Client: The target is a thiamine-binding protein domain-containing protein from Actinomycetota.

Target sequence: MADITIEFTIEPFTDGAPGAHVTRAIEAVEALGISVEIGPFGSTVRVDETRAGEVLSALTTAAYANGATHVTIDTEKSASA

Starting minibinder sequence: SRVIEAYERLSSRRQELLKDIAEEMIERVEEEGELSAEVMDEFSERFSRAGLGSASAVRMFVLELLQ

Modelled complex:
Amino acid sequence: MADITIEFTIEPFTDGAPGAHVTRAIEAVEALGISVEIGPFGSTVRVDETRAGEVLSALTTAAYANGATHVTIDTEKSASA
Amino acid sequence: SRVIEAYERLSSRRQELLKDIAEEMIERVEEEGELSAEVMDEFSERFSRAGLGSASAVRMFVLELLQ
Repeated sequence: MADITIEFTIEPFTDGAPGAHVTRAIEAVEALGISVEIGPFGSTVRVDETRAGEVLSALTTAAYANGATHVTIDTEKSASA
Repeated sequence: SRVIEAYERLSSRRQELLKDIAEEMIERVEEEGELSAEVMDEFSERFSRAGLGSASAVRMFVLELLQ
């Protein structure tokens, strides 16, 4: 059950196609079998709480290895409505 | 619109942050009568530091609200 929402942005921001710092971070998360939703205000992942830490590790490691200068991350446990 | 739909998918906390900053930006645009490069730069930095996206995303959202 996916109950953790992770929202993130990776700088520098680019016009047009995302740079390697972004694409490699998304690829690293997707290699864990987790879908990444890409949007204009950042990217979103929904995972179960036992997997949230590995997502954060993968995205930050890949982003900074590929030229990121700043990563923002927000995590929140989802409330059932 | 696609940018409004993307806004609606954000968490409530991020929706509030984005809306609050965007309303301040709109106030500045209304005072000055234009969306200047200086206002874009200032508010794009605030959006970036809050983790809310790029200058493009900010501009699209604010222009949609000014509509």

Consultant: All structures and effects on binding here are computed predictions, not measurements.

Client: The first round swaps binder Ser54 to Val and Phe61 to Trp. The loop serine rests against target Phe13, and the helix 4 phenylalanine against target Phe41. Does the pair compromise binding?

Consultant: Yes, predicted binding is worse, so the starting design remains the current lead. The variant has no reliable placement on the target. Either larger side chain might crowd its neighbors, but their effects cannot be separated.

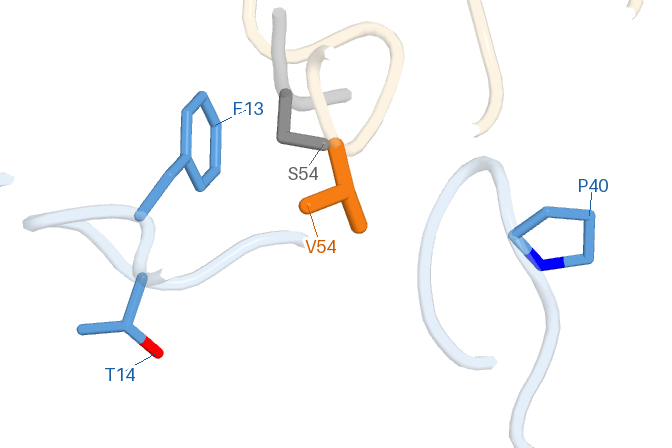
Binder Ser54 to Val, with the old side chain gray, the new one orange, and target Phe13, Thr14 and Pro40 blue. Throughout, dashed lines are the polar contacts of just the one model drawn; the text counts only contacts that most of the models share.

Client: Binder Arg14, in helix 2, lies against target Glu7, forms a salt bridge with it, and hydrogen-bonds to the target's Phe41 backbone. What is the effect of Arg14 to Tyr?

Consultant: Negative, by prediction. The new contacts are uncertain, but tyrosine has no positive charge to pair with a glutamate, which probably contributes. Arginine stays.

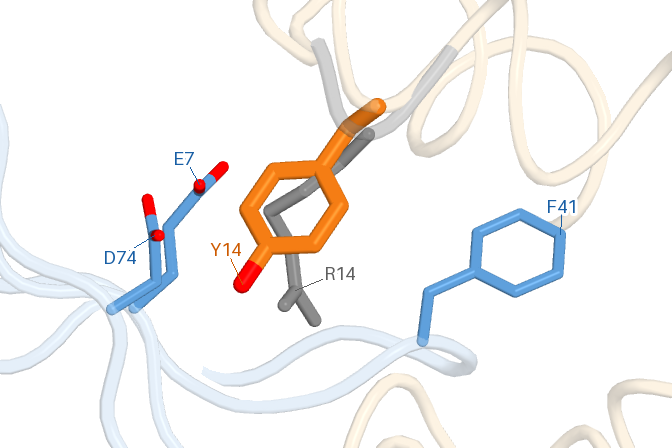
Binder Arg14 to Tyr, overlaid on the earlier design's pose, with target Glu7, Phe41 and Asp74.

Client: Binder Leu18, also in helix 2, touches target Phe41. Is Leu18 to Phe an improvement or a regression?

Consultant: A predicted regression, so it is dropped. No dependable bound arrangement emerges. Both side chains are hydrophobic, so the trouble may be fitting a larger, rigid ring beside the target's own.

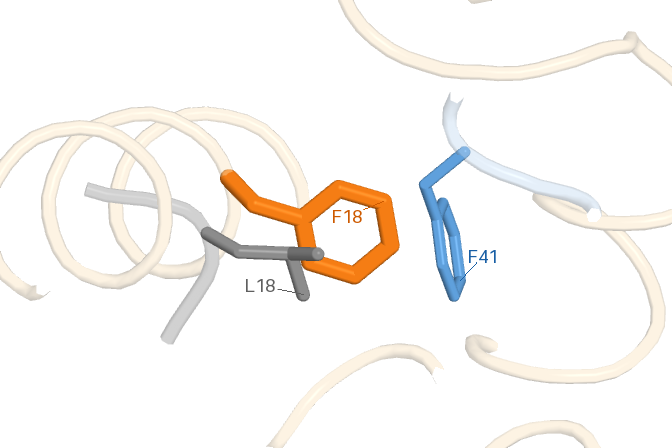
Binder Leu18 to Phe beside target Phe41.

Client: Binder Ser11, in a loop, hydrogen-bonds to target Glu7 through both backbone and side chain, while binder Ser54 meets target Phe13. Do Ser11 to Tyr and Ser54 to Tyr make the binder stick better?

Consultant: No, modelled binding worsens, and the current lead stands. How this variant would sit is unclear. Tyrosine keeps a hydroxyl but holds it much farther from the backbone, so it may be a poor substitute at either site.

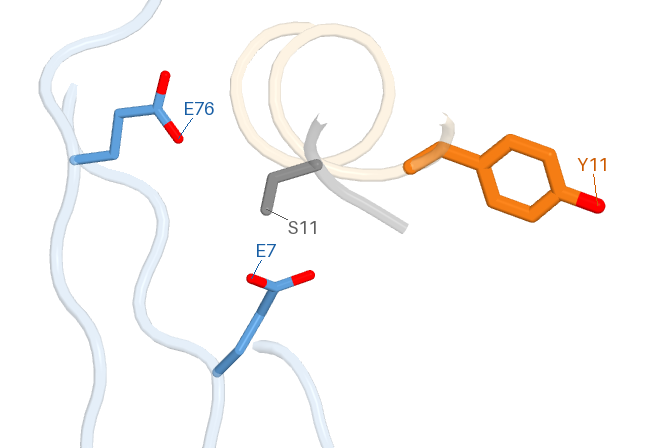
Binder Ser11 to Tyr, superimposed on the earlier design's pose, with target Glu7 and Glu76.

Client: Binder Arg9, in helix 1, forms a salt bridge with target Glu37. Does Arg9 to Tyr, together with Ser54 to Trp beside target Phe13, reduce affinity?

Consultant: Yes, expected affinity falls, and neither swap is kept. Without a trustworthy structure, the lost charge pair and the added bulk in the loop are both plausible causes.

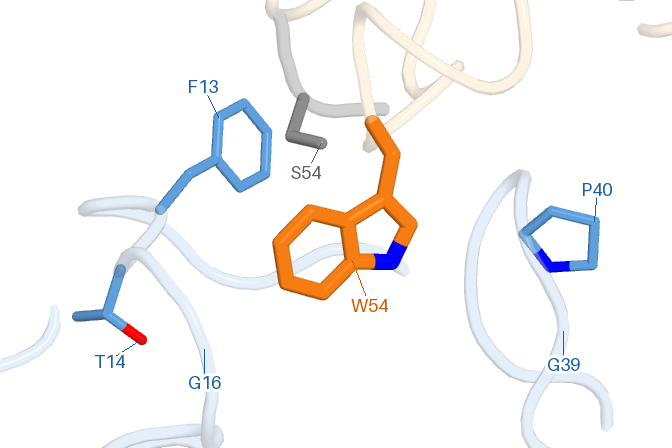
Binder Ser54 to Trp among target Phe13, Thr14, Gly16, Gly39 and Pro40.

Client: Binder Ser48, in helix 3, hydrogen-bonds to target Glu11. Is Ser48 to Arg something I'd regret ordering?

Consultant: No, it improves predicted binding and becomes the current lead. The arginine forms a salt bridge with target Glu11 and lies against both that residue and target Phe13. It likely suits this patch because its charged tip complements the acid while its long stem offers surface to the ring.

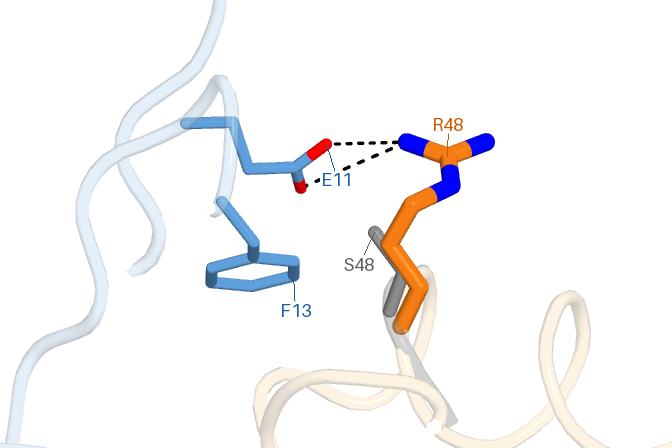
Binder Ser48 to Arg with target Glu11 and Phe13.

Client: The next round combines binder Arg9 to His and Gly51 to Tyr. The arginine pairs with target Glu37, and the loop glycine only grazes target Thr9, Phe41 and Thr72. Does this compromise binding relative to the current lead?

Consultant: Yes, severely in the prediction, so both are discarded. The variant cannot be placed with confidence. Histidine is shorter and mostly uncharged, so it may give up the salt bridge, while tyrosine may fit the loop poorly.

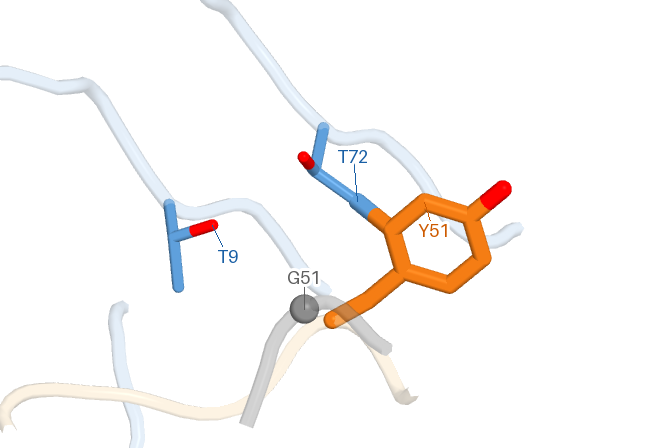
Binder Gly51 to Tyr near target Thr9 and Thr72.

Client: Binder Leu18 contacts target Phe41, and binder Met60, in helix 4, just brushes target Pro40. What do Leu18 to Phe and Met60 to Gln do to binding?

Consultant: Negative is the computed verdict, and strongly so. The current lead is unchanged, and the variant's contacts are unresolved. Phenylalanine is already unfavorable alone in the starting design, but the polar glutamine's share is unknown.

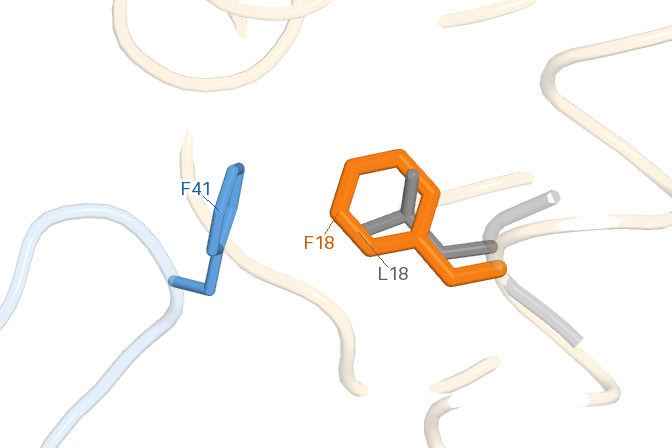
Binder Leu18 to Phe next to target Phe41.

Client: Now take binder Leu18 to Ile, at that same contact with target Phe41, plus Gly51 to Arg, where glycine skims target Thr9, Phe41 and Thr72. Improvement or regression?

Consultant: A predicted improvement, and both swaps join the current lead. Binder Ile18 still meets target Phe41. Binder Arg51 reaches target Glu11, His70 and Thr72 and takes over the Glu11 salt bridge from binder Arg48.

Elsewhere, binder Phe47 gains contact with target Phe41 as binder Ala6 loses it. Hydrogen bonds form from binder Arg14 to the target's Phe41 backbone, as in the starting design, and from the binder's Ser56 backbone to target Asp15. The new arginine's reach and charge are a plausible explanation, but neither swap is tested alone.

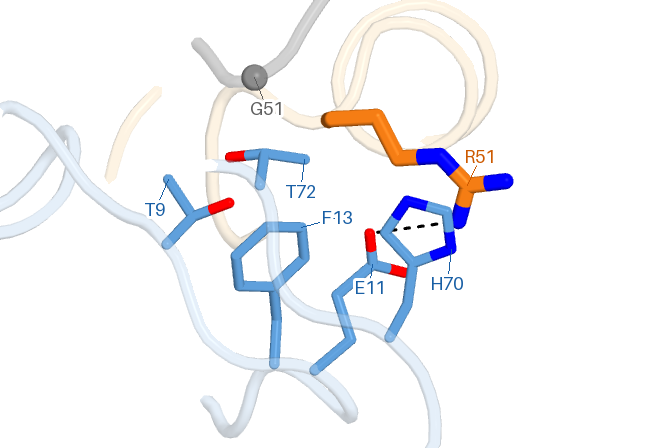
Binder Gly51 to Arg with target Thr9, Glu11, Phe13, His70 and Thr72.

Client: Binder Val3, in helix 1, leans on target Phe41, and binder Arg13, in helix 2, scarcely reaches target Asp74. Do Val3 to Tyr and Arg13 to His make the binder stick better?

Consultant: Yes, modelled binding improves greatly, making this the current lead. Binder Tyr3 rests on target Pro40, binder Ala6 regains target Phe41, and binder His13 has no consistent target contact. Aromatic rings often sit well against proline, which may help here, though the gain belongs to the pair.

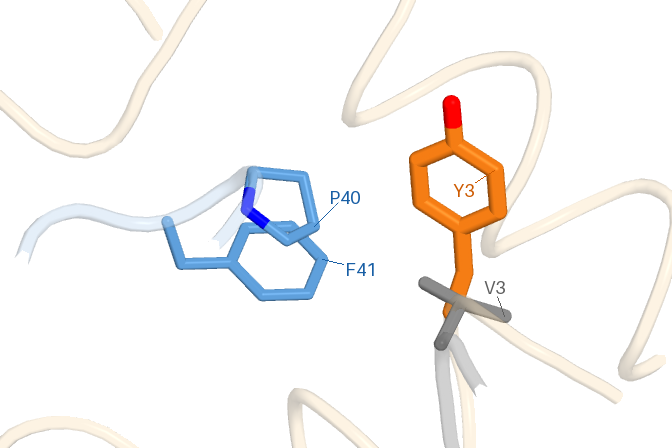
Binder Val3 to Tyr beside target Pro40 and Phe41.

Client: Binder Ser11 still holds target Glu7 through backbone and side-chain hydrogen bonds. Does Ser11 to Thr reduce affinity?

Consultant: Yes, predicted affinity drops sharply, so serine stays. Threonine touches target Thr5, Glu7, Asp74 and Glu76 and keeps the backbone bond, but its side chain bonds to Asp74 instead of Glu7. Binder Leu10 gains contact with target Glu7, and binder Ser12 bonds to target Glu76.

Meanwhile, binder Arg48 leaves target Phe13 and binder Ser56 leaves target Asp15. The extra methyl may shift the binder, adding local contacts at the expense of more useful distant ones.

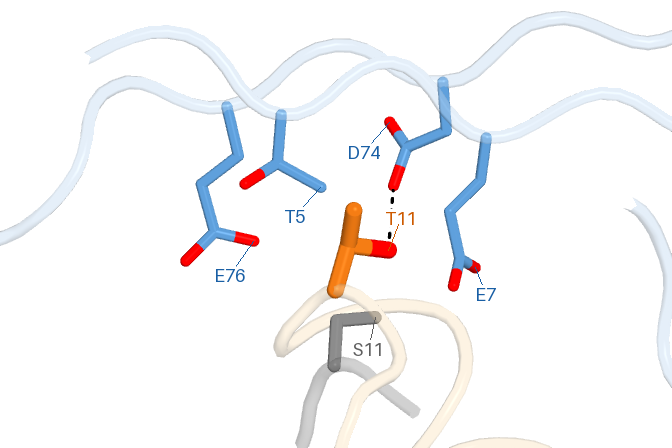
Binder Ser11 to Thr with target Thr5, Glu7, Asp74 and Glu76.

Client: Binder Tyr3 sits on target Pro40, while the binder's loop residue Leu52 lightly touches target Phe13, Pro40 and Phe41. Would I regret ordering Tyr3 to Ser with Leu52 to Pro?

Consultant: Probably, since computed binding is worse, and the current lead holds. Both new residues only graze target Phe41. Binder Phe47 loses target Phe41, binder Arg48 loses target Phe13, and binder Ser54 trades a hydrogen bond to target Asp15 for contact with Phe13. Removing the ring or constraining the loop could each be responsible.

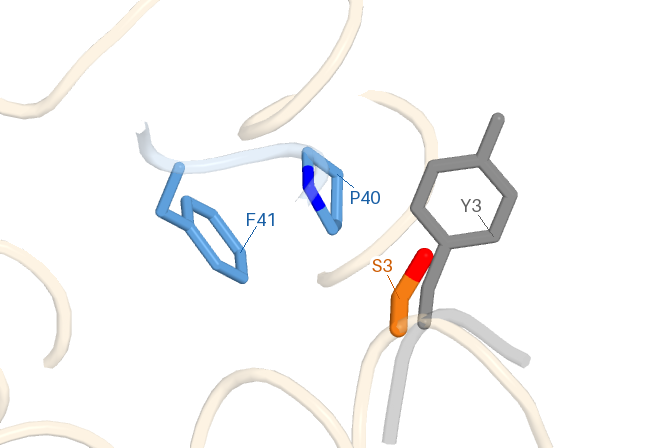
Binder Tyr3 to Ser near target Pro40 and Phe41.

Client: In the current lead, binder Ser54 hydrogen-bonds to target Asp15. Binder Ser56, in helix 4, touches that aspartate and bonds to it through the backbone. Do Ser54 to Pro and Ser56 to Glu compromise binding?

Consultant: Yes, they are predicted to, and both serines stay. Binder Pro54 lies against target Phe13, while binder Glu56 hardly reaches target Gly16. Proline cannot donate a hydrogen bond and glutamate may repel the aspartate, so either could undo this polar attachment.

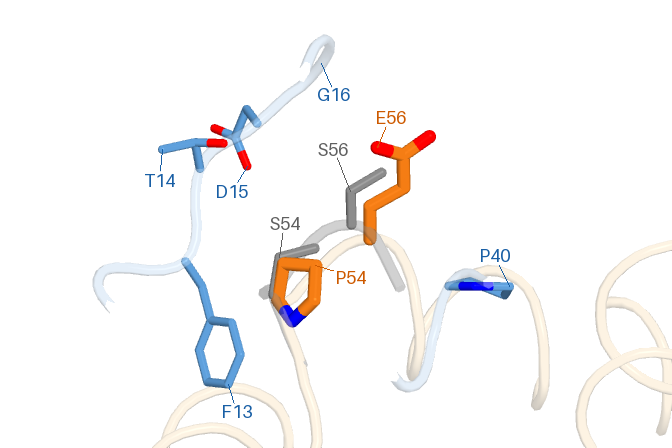
Binder Ser54 to Pro and Ser56 to Glu with target Phe13, Thr14, Asp15, Gly16 and Pro40.

Client: What is the effect of binder Tyr3 to Met and Ser54 to Leu, replacing the ring on target Pro40 and the hydroxyl bonded to target Asp15?

Consultant: Negative, by a wide predicted margin, so neither is carried forward. Binder Met3 contacts target Pro40 and Phe41, binder Leu54 contacts target Phe13 and Thr14, and the binder's Arg51 backbone bonds to target Thr9. However, binder positions 54 and 56 both let go of target Asp15. Added hydrophobic contact seems not to repay the loss of those bonds, the ring, or both.

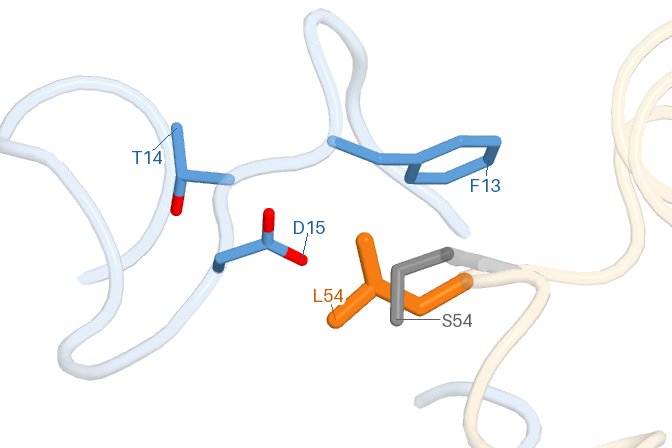
Binder Ser54 to Leu beside target Phe13, Thr14 and Asp15.

Client: Binder Leu52 makes only glancing contact with target Phe13, Pro40 and Phe41. Is Leu52 to Asn an improvement or a regression?

Consultant: A large regression in modelled binding, so leucine stays. Asparagine brushes the same residues, and the contacts don't explain the result. Leucine may support the binder's own loop in a way a polar side chain cannot.

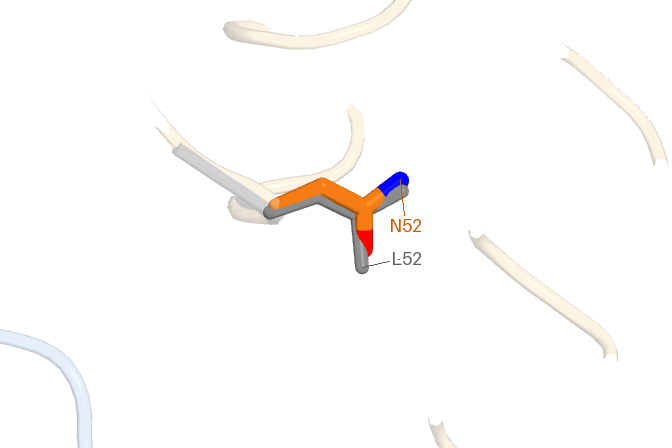
Binder Leu52 to Asn, with no target residue near enough to draw.

Client: Binder Ser54 bonds to target Asp15, which the neighboring binder Ala55, in helix 4, only skims. Do Ser54 to Arg and Ala55 to Thr make the binder stick better?

Consultant: No, predicted binding is much worse. Binder Arg54 merely brushes target Phe13, Thr14, Asp15 and Pro40, and binder Thr55 finds no steady partner on the target. Binder Arg48 loses target Phe13, and binder Ser56 loses target Asp15. Opposite charge alone seems insufficient near this aspartate, though threonine could also disturb the helix.

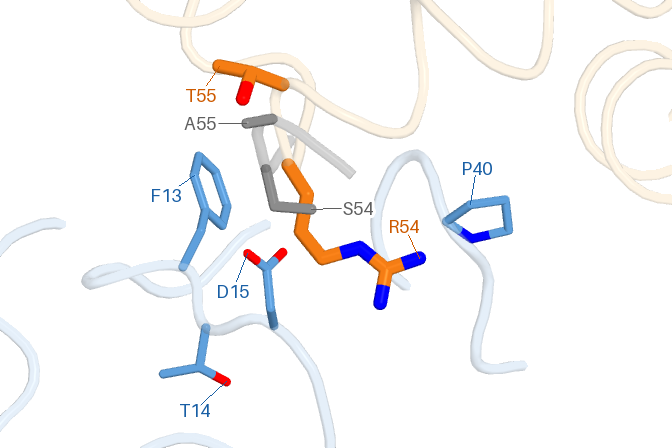
Binder Ser54 to Arg and Ala55 to Thr with target Phe13, Thr14, Asp15 and Pro40.

Client: Which design ranks best overall?

Consultant: The current lead, carrying Val3 to Tyr, Arg13 to His, Leu18 to Ile, Ser48 to Arg and Gly51 to Arg. Its predicted binding is far better than the starting design's, and its interface is modelled with confidence.

Its sequence: SRYIEAYERLSSHRQELIKDIAEEMIERVEEEGELSAEVMDEFSERFRRARLGSASAVRMFVLELLQ

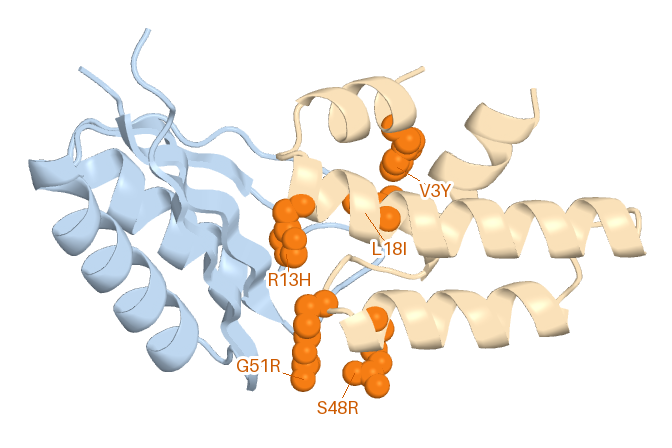
The whole final complex, with the target pale blue, the binder pale orange, and side chains that differ from the start as orange spheres.

Client: What does this target want from a binder?

Consultant: The predictions favor hydrophobic cover over target Pro40 and Phe41, supplied by binder Tyr3, Ala6, Leu10, Ile18, Phe47, Ala57 and Phe61. The best design has a ring at position 3 and an aliphatic side chain at 18.

Around that patch, they favor binder arginines: Arg9 pairing with target Glu37, Arg51 pairing with target Glu11, Arg48 against target Phe13, and Arg14 spanning target Glu7 and the Phe41 backbone. They also favor small hydrogen-bonding residues, with binder Ser11 at target Glu7 and binder Ser54 and Ser56 at target Asp15.

On the binder, they disfavor threonine at 11, tyrosine at 14, phenylalanine at 18 and asparagine at 52, where leucine seems to matter despite its faint contact. Every variant replacing Ser54 also ranks lower, though always alongside another swap. Above all, they argue against adding contacts at the cost of the hydrogen bonds to target Glu7 and Asp15.